The target was a polymerase nucleotidyl transferase domain-containing protein from Cyanobacteriota.

Target sequence: MLRWPEPHQVLRQVETWAAEQAARVPSLERVAVFGSYGRGQAGVGSDLDLLLIDAHASGSQQERLLLWPLERLPLSCDALVLTPAEHSALLAEGSRFAGELRRDVRWVWPRRS

Starting minibinder sequence: MSKEEKEELTEIRTKYDRKIVNVLNALAWDLLEKEGDKELYDKIKSIVRIIQTEYIAFLKEMQ

A model of the two together, with the target as the first chain:
């Protein structure tokens, strides 16, 4: 049977996935969850909101998606792939989304220390 | 339908549901960020919610 995955299991799978992608694509610097997973409030029906920081990201989000095998993760993803510069620029905005990211982001890879 | 057939169908459905949703979400980001088209962004996000609702219903049916 498939049940909706436990949130902590999802976070572990994101960390494992991110480590695998970083080995394949060395320009990947950091991976976070945000939204409901970042807040610890994820439940049945939640998308996995992901933030990938890739130093060499270029093109549209649709083009960037081609590099990342998100389908291997246990949920559908709402992924945003940004360069470090794009991420800094986004956080410097006074937008509602920038506020959401500052509040909700939970970095899952690389591991602390 | 046998347990094995349900598991196989679930795997196939899950694979394609994830691919569709992942692409729609990336498109939505591009529309909002690059084109400033919030109306179309909201429509695409509404479609994603419908897909997720139907997927959860499918999973319940396969239990």
């Amino acid at each position: 049977m498939l049940r909706w995955p436990e949130p902590h299991q999802v976070l572990r799978q994101v960390e494992t996935w991110a480590a695998e992608q970083a080995a394949r694509v060395p320009s990947l610097e950091r991976v976070a969850v945000f939204g409901s997973y970042g807040r610890g409030q994820a439940g049945v029906g939640s998308d996995l909101d992901l933030l990938l920081i890739d130093a060499h990201a270029s093109g549209s989000q649709q083009e960037r998606l081609l590099l990342w095998p998100l389908e291997r993760l246990p949920l559908s993803c709402d992924a945003l792939v940004l360069t470090p510069a794009e991420h800094s620029a986004l956080l410097a905005e006074g937008s509602r989304f920038a506020g959401e990211l500052r509040r909700d982001v939970r970095w899952v890879w690389p591991r602390r220390s | 339908m046998s347990k094995e057939e349900k598991e196989e169908l679930t795997e196939i459905r899950t694979k394609y549901d994830r691919k569709i949703v992942n692409v729609l979400n990336a498109l939505a980001w591009d529309l909002l960020e690059k084109e400033g088209d919030k109306e179309l962004y909201d429509k695409i996000k509404s479609i994603v919610r419908i897909i997720q609702t139907e997927y959860i219903a499918f999973l319940k049916e396969m239990q």

All structures and outcomes described here were computed from models of the binding interface, and none was measured.

The first variant changed L to A at position 31 of the binder and was predicted to improve binding. This position in the first helix made no lasting contact with the target as either leucine or alanine. The neighbouring binder residue D30 lost a hydrogen bond to the side chain of target Q62, so the contacts did not explain the gain. The variant became the working design.

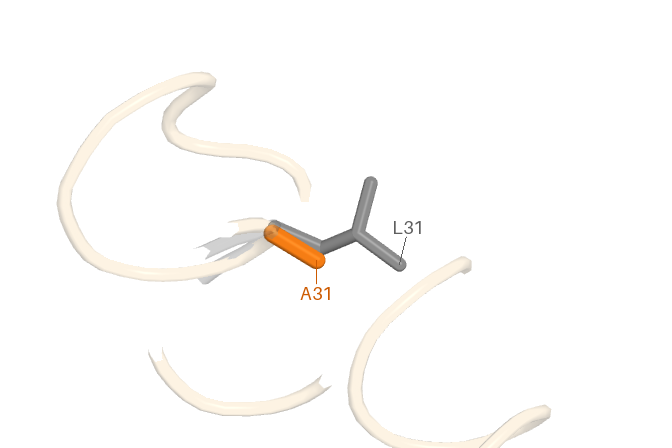
Close-up of L to A at position 31, with the old side chain gray and the new one orange; target residues, blue in other close-ups, were too distant to be drawn. Only one of the repeated predictions is pictured each time, with dashes for its possible hydrogen bonds; a bond that most other predictions lack is treated as absent in the text.

Combining R to F at position 18, in the first helix, with K to L at position 60, in the second, gave a far poorer predicted binder. Binder R18 had hydrogen-bonded to the backbone of target L73 and P74 and lain against P74, L75 and S76, while binder K60 had rested on target L2. The variant could not be placed reliably on the target, so its contacts were unknown. This pairing could not separate the effects of the substitutions, and neither was kept.

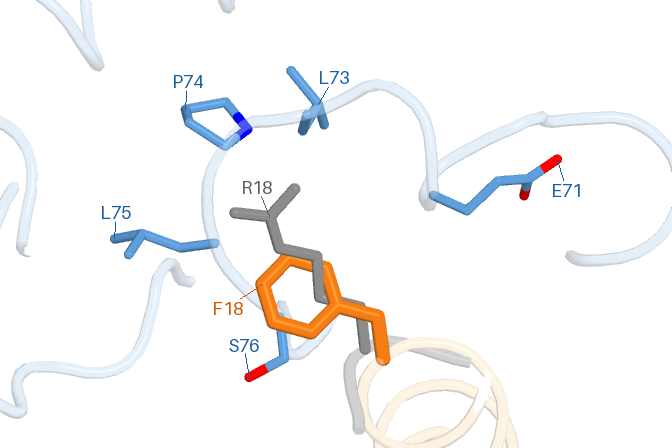
R to F at position 18, shown with target E71 and L73 to S76.

Substituting R to M at position 18 was predicted to impair binding severely. Again, no dependable model of the complex emerged. Methionine is long and flexible like arginine, but it is uncharged and its side chain cannot donate hydrogen bonds. The result suggested that polar contact with the backbone of the target loop around L73 and P74 mattered, and that nonpolar packing could not replace it. The working design retained R18.

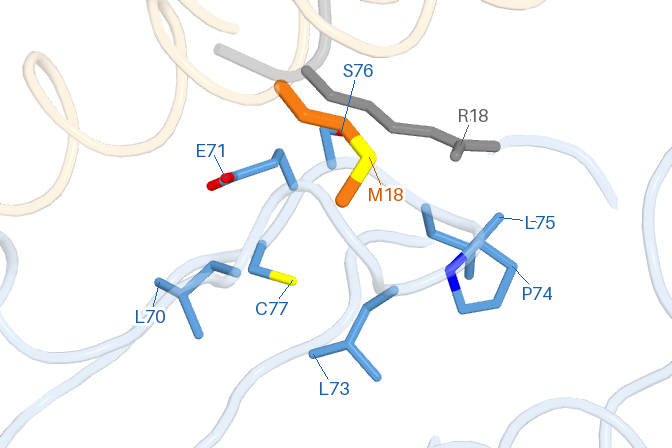
R to M at position 18, shown with target L70, E71 and L73 to C77.

A variant with R to N at position 18 and E to L at position 33, both in the first helix, was a better predicted binder. Binder N18 gave up the arginine's hydrogen bonds to target L73 and P74, but bonded to the backbone of S76 and stayed against L75 and S76. Binder E33 had only grazed target Q61 and L80, and L33 likewise just brushed L80. A shorter polar residue could apparently still hold the loop, although the gain could not be assigned to either substitution alone. Both were carried forward.

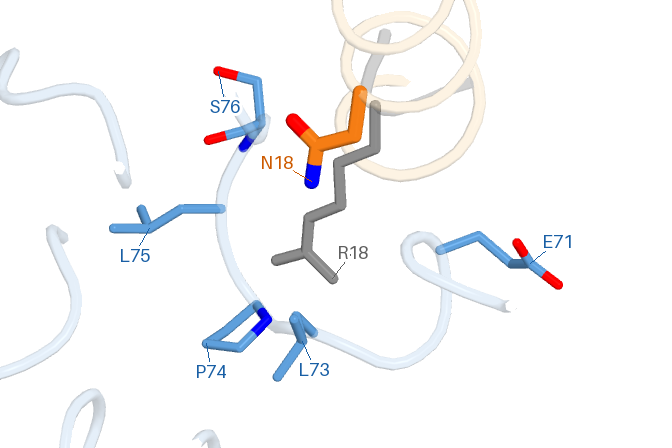
R to N at position 18, beside target E71 and L73 to S76.

Changing D to E at position 30 was predicted to impair binding. From the first helix, binder D30 sat against target S60 and Q61 and hydrogen-bonded to the backbone of Q61 and Q62. Glutamate preserved these contacts except for the bond to Q62. Because the charge was unchanged, the extra methylene probably moved the carboxylate out of register with the backbone amides. New contacts of binder A26 with target Q62 and binder W29 with target F34 did not compensate, and D30 stayed.

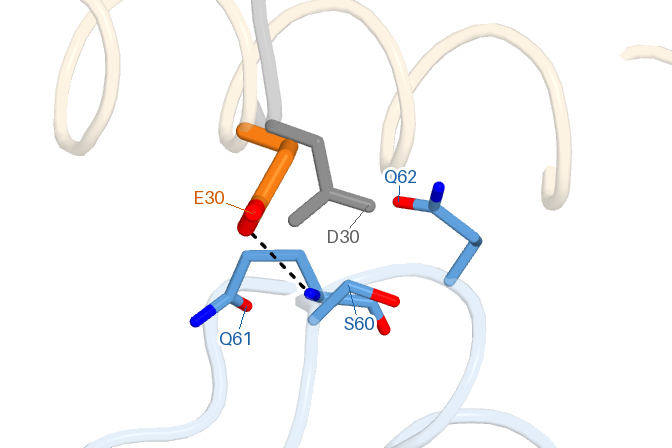
D to E at position 30, with target S60, Q61 and Q62.

The substitution L to M at position 27 left predicted binding about the same. Either hydrophobic side chain leaned on target Q62 from the first helix. That glutamine also gained a contact with binder A26 and a hydrogen bond with binder D30, without evident benefit. The working design kept L27.

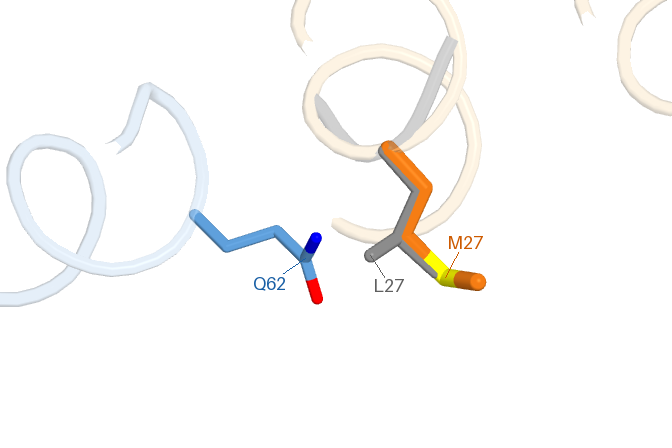
L to M at position 27, next to target Q62.

With W to V at position 29, the design was a much poorer predicted binder. Binder W29, in the first helix, spread across target Q61, D78, L80 and F97 and hydrogen-bonded to D78. Valine reached only Q61. The loss of contact with the other residues, including the hydrophobic L80, may have contributed, although this variant alone did not establish that an aromatic ring was required. The substitution was dropped.

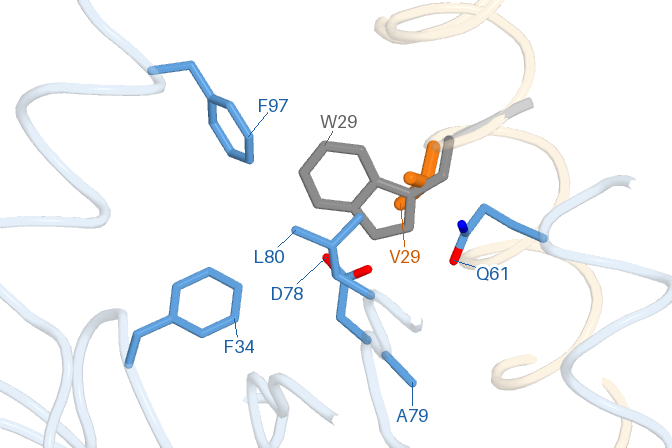
W to V at position 29, among target F34, Q61, D78, A79, L80 and F97.

Predicted binding was essentially unchanged by L to M at position 33. Methionine settled against target L80, which leucine had only skimmed. Elsewhere, binder Q52 lost its hydrogen bond to target S76, and binder Q63 no longer rested on target M1. These differences may have offset one another, and L33 was retained.

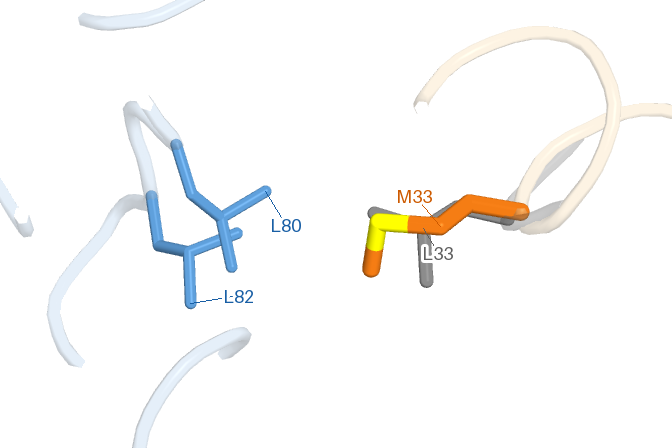
L to M at position 33, near target L80 and L82.

Substituting N to K at position 18 was predicted to improve binding. Lysine maintained the packing against target L75 and S76, and exchanged the asparagine's hydrogen bond to the S76 backbone for bonds to the backbone of E71 and L73. Its long aliphatic stem probably let it lie along the loop while presenting a charged amine to carbonyls beyond the reach of asparagine. K18 entered the working design.

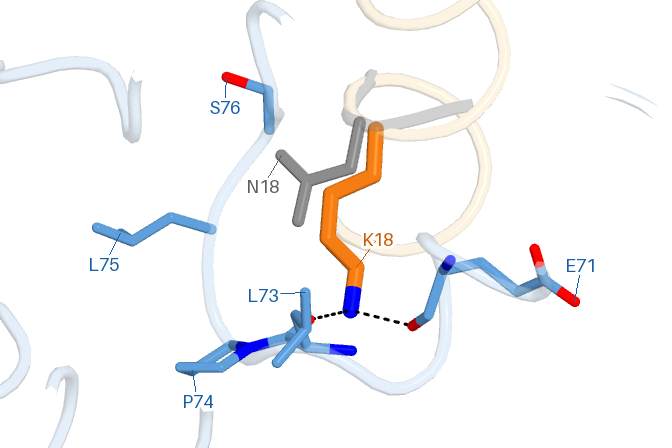
N to K at position 18, with target E71 and L73 to S76.

Together, N to Q at position 25 and W to R at position 29 produced a poorer predicted binder. Binder N25, in the first helix, had hydrogen-bonded to the backbone of target C77 and touched D78, whereas Q25 lay against both without that bond. Binder R29 formed a salt bridge with target D78 and still met Q61 and F97, but lacked the tryptophan's contact with L80. Either loss could have outweighed the new charge pair. Neither substitution was adopted.

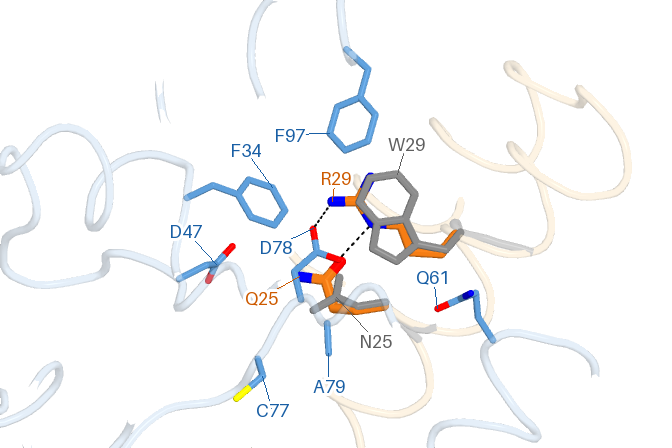
W to R at position 29 and N to Q at position 25, with target residues including Q61, C77, D78 and F97.

The variant with L to I at position 27 was comparable to the working design in predicted binding. Isoleucine preserved the contact with target Q62, which again picked up packing from binder A26 and a hydrogen bond with binder D30. The position thus seemed indifferent to the shape of a medium-sized hydrophobic residue. L27 remained.

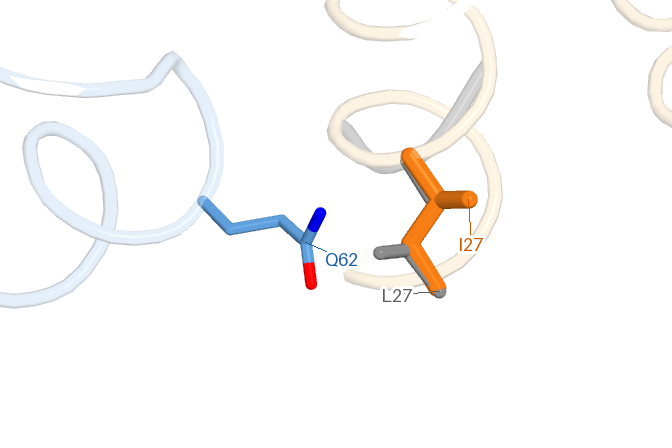
L to I at position 27, next to target Q62.

A change of D to R at position 30 was predicted to impair binding greatly. Arginine made only glancing contact with target S60 and Q62, and the aspartate's hydrogen bonds to the Q61 and Q62 backbone disappeared. These residues begin a target helix, where exposed amide groups generally suit a small, negatively charged acceptor better than a bulky cation. Binder K34 also lost contact with target S60. Added contacts of binder K19 with target E71 and binder A26 with target Q62 did not make up the difference, and the variant was set aside.

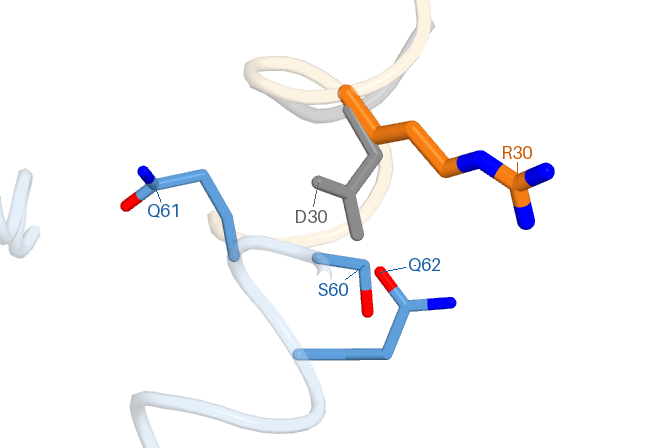
D to R at position 30, beside target S60, Q61 and Q62.

Changing E to Q at position 7 had little effect on predicted binding. Binder E7, early in the first helix, was only marginally in contact with target R3, and glutamine made no persistent contact. Any attraction between the opposite charges therefore appeared to contribute little. E7 was left in place.

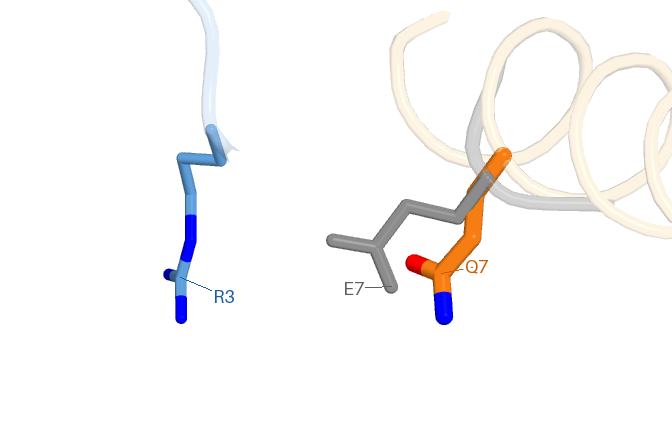
E to Q at position 7, near target R3.

The substitution N to H at position 25 gave neither a better nor a poorer predicted binder. Histidine lost the hydrogen bond to the backbone of target C77, but bonded to D47 and lay against C77 and D78. One polar interaction may have stood in for the other. The working design continued with N25.

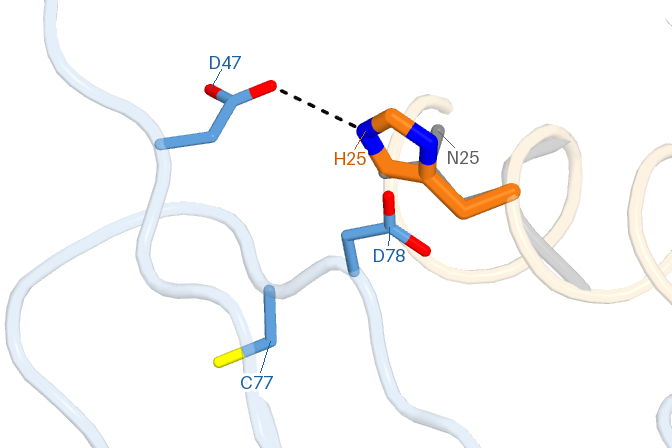
N to H at position 25, with target D47, C77 and D78.

Predicted binding also held level with N to I at position 22. This first-helix position traded a hydrogen bond to the backbone of target C77 for packing against L65, L70 and E71. Nearby, binder K18 shifted its packing from target S76 to E71, binder D17 gained a hydrogen bond to target S76, and binder A26 met target Q62. The new contacts plausibly balanced those lost, and the substitution was not carried forward.

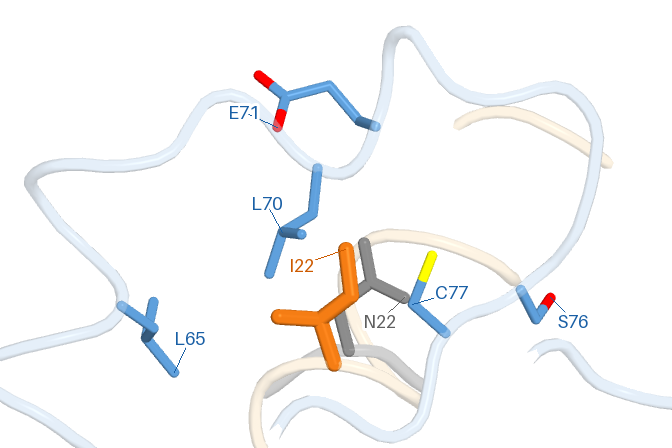
N to I at position 22, among target L65, L70, E71, S76 and C77.

Introducing D to L at position 30 made a far poorer predicted binder. The modelled complex was too uncertain for new contacts to be assigned. Leucine branches much as aspartate does, but its side chain cannot accept hydrogen bonds from the backbone of target Q61 and Q62. Taken with the glutamate and arginine variants, this suggested that the site depended on both the chemistry and the short reach of D30, which was retained.

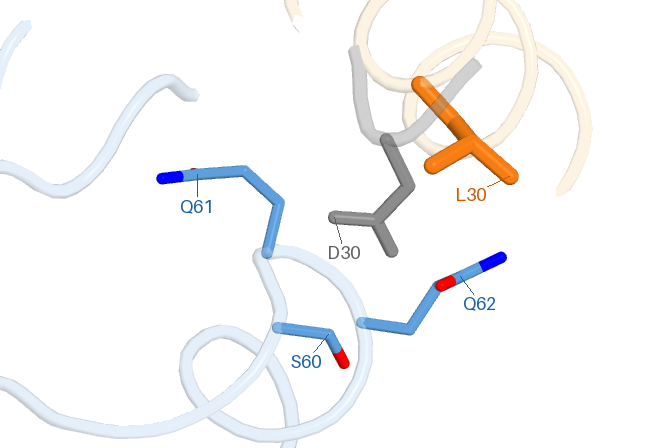
D to L at position 30, with target S60, Q61 and Q62.

The variant with W to D at position 29 was predicted to bind about as well as the working design. Aspartate stayed in contact with target Q61 and L80, but lost F97 and the hydrogen bond to D78, and placed its own negative charge close to that of D78. The contacts did not readily explain this tolerance. Aspartate did share with tryptophan the L80 contact that valine and arginine lacked, although its importance remained an inference. W29 was kept.

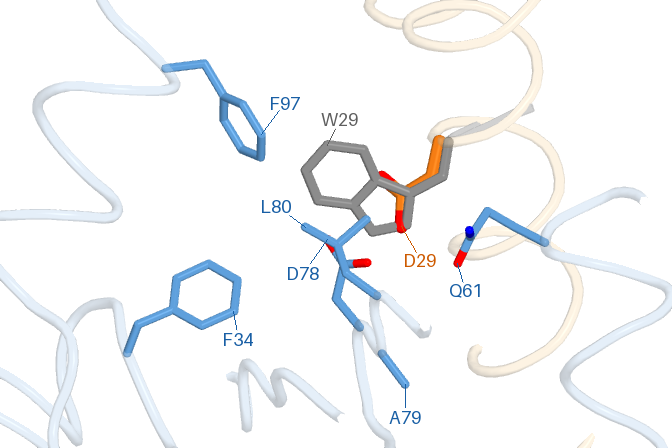
W to D at position 29, among target F34, Q61, D78, A79, L80 and F97.

The best design overall carried R to K at position 18 (by way of N), L to A at position 31 and E to L at position 33. It was a far better predicted binder than the starting design, and its interface was modelled with confidence.

Final minibinder sequence: MSKEEKEELTEIRTKYDKKIVNVLNALAWDALLKEGDKELYDKIKSIVRIIQTEYIAFLKEMQ

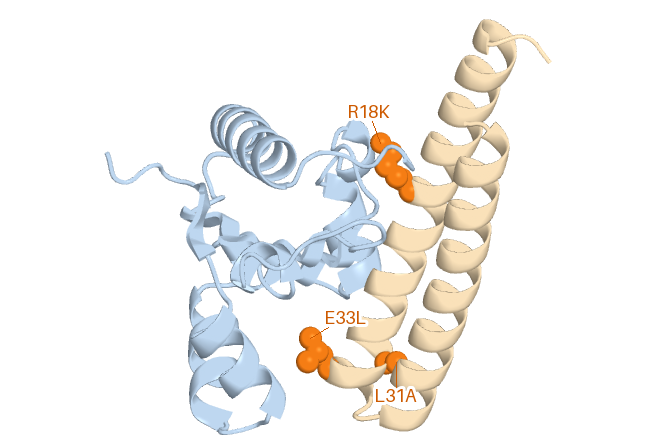
The whole final complex, with the target pale blue, the binder pale orange and the side chains that differ from the start as orange spheres.

Overall, the predictions favored a binder whose first helix offered polar side chains to the target's exposed backbone. Binder position 18 called for a hydrogen-bond donor directed at the target stretch from E71 to S76, with lysine preferred and asparagine and arginine also accommodated. Binder position 30 called for aspartate against the backbone of target Q61 and Q62. At binder position 29, tryptophan covered target Q61, D78, L80 and F97, but the similar result with aspartate argued against a simple need for bulk. Alanine was favored over leucine at position 31, for no reason visible in the contacts.

The models allowed more freedom at other binder positions: N or I at 22, N or H at 25, L, M or I at 27, L or M at 33, and E or Q at 7. The second helix completed the interface, with binder K45 paired with target D78, binder Q52 bonded to target S76, and binder Y55, I56, L59 and K60 covering the patch formed by target L2 and W4, although none of these was varied alone. The predictions disfavored methionine at position 18, valine at 29, and longer, positive or nonpolar replacements for aspartate at 30, as well as the binder combinations of F18 with L60 and Q25 with R29.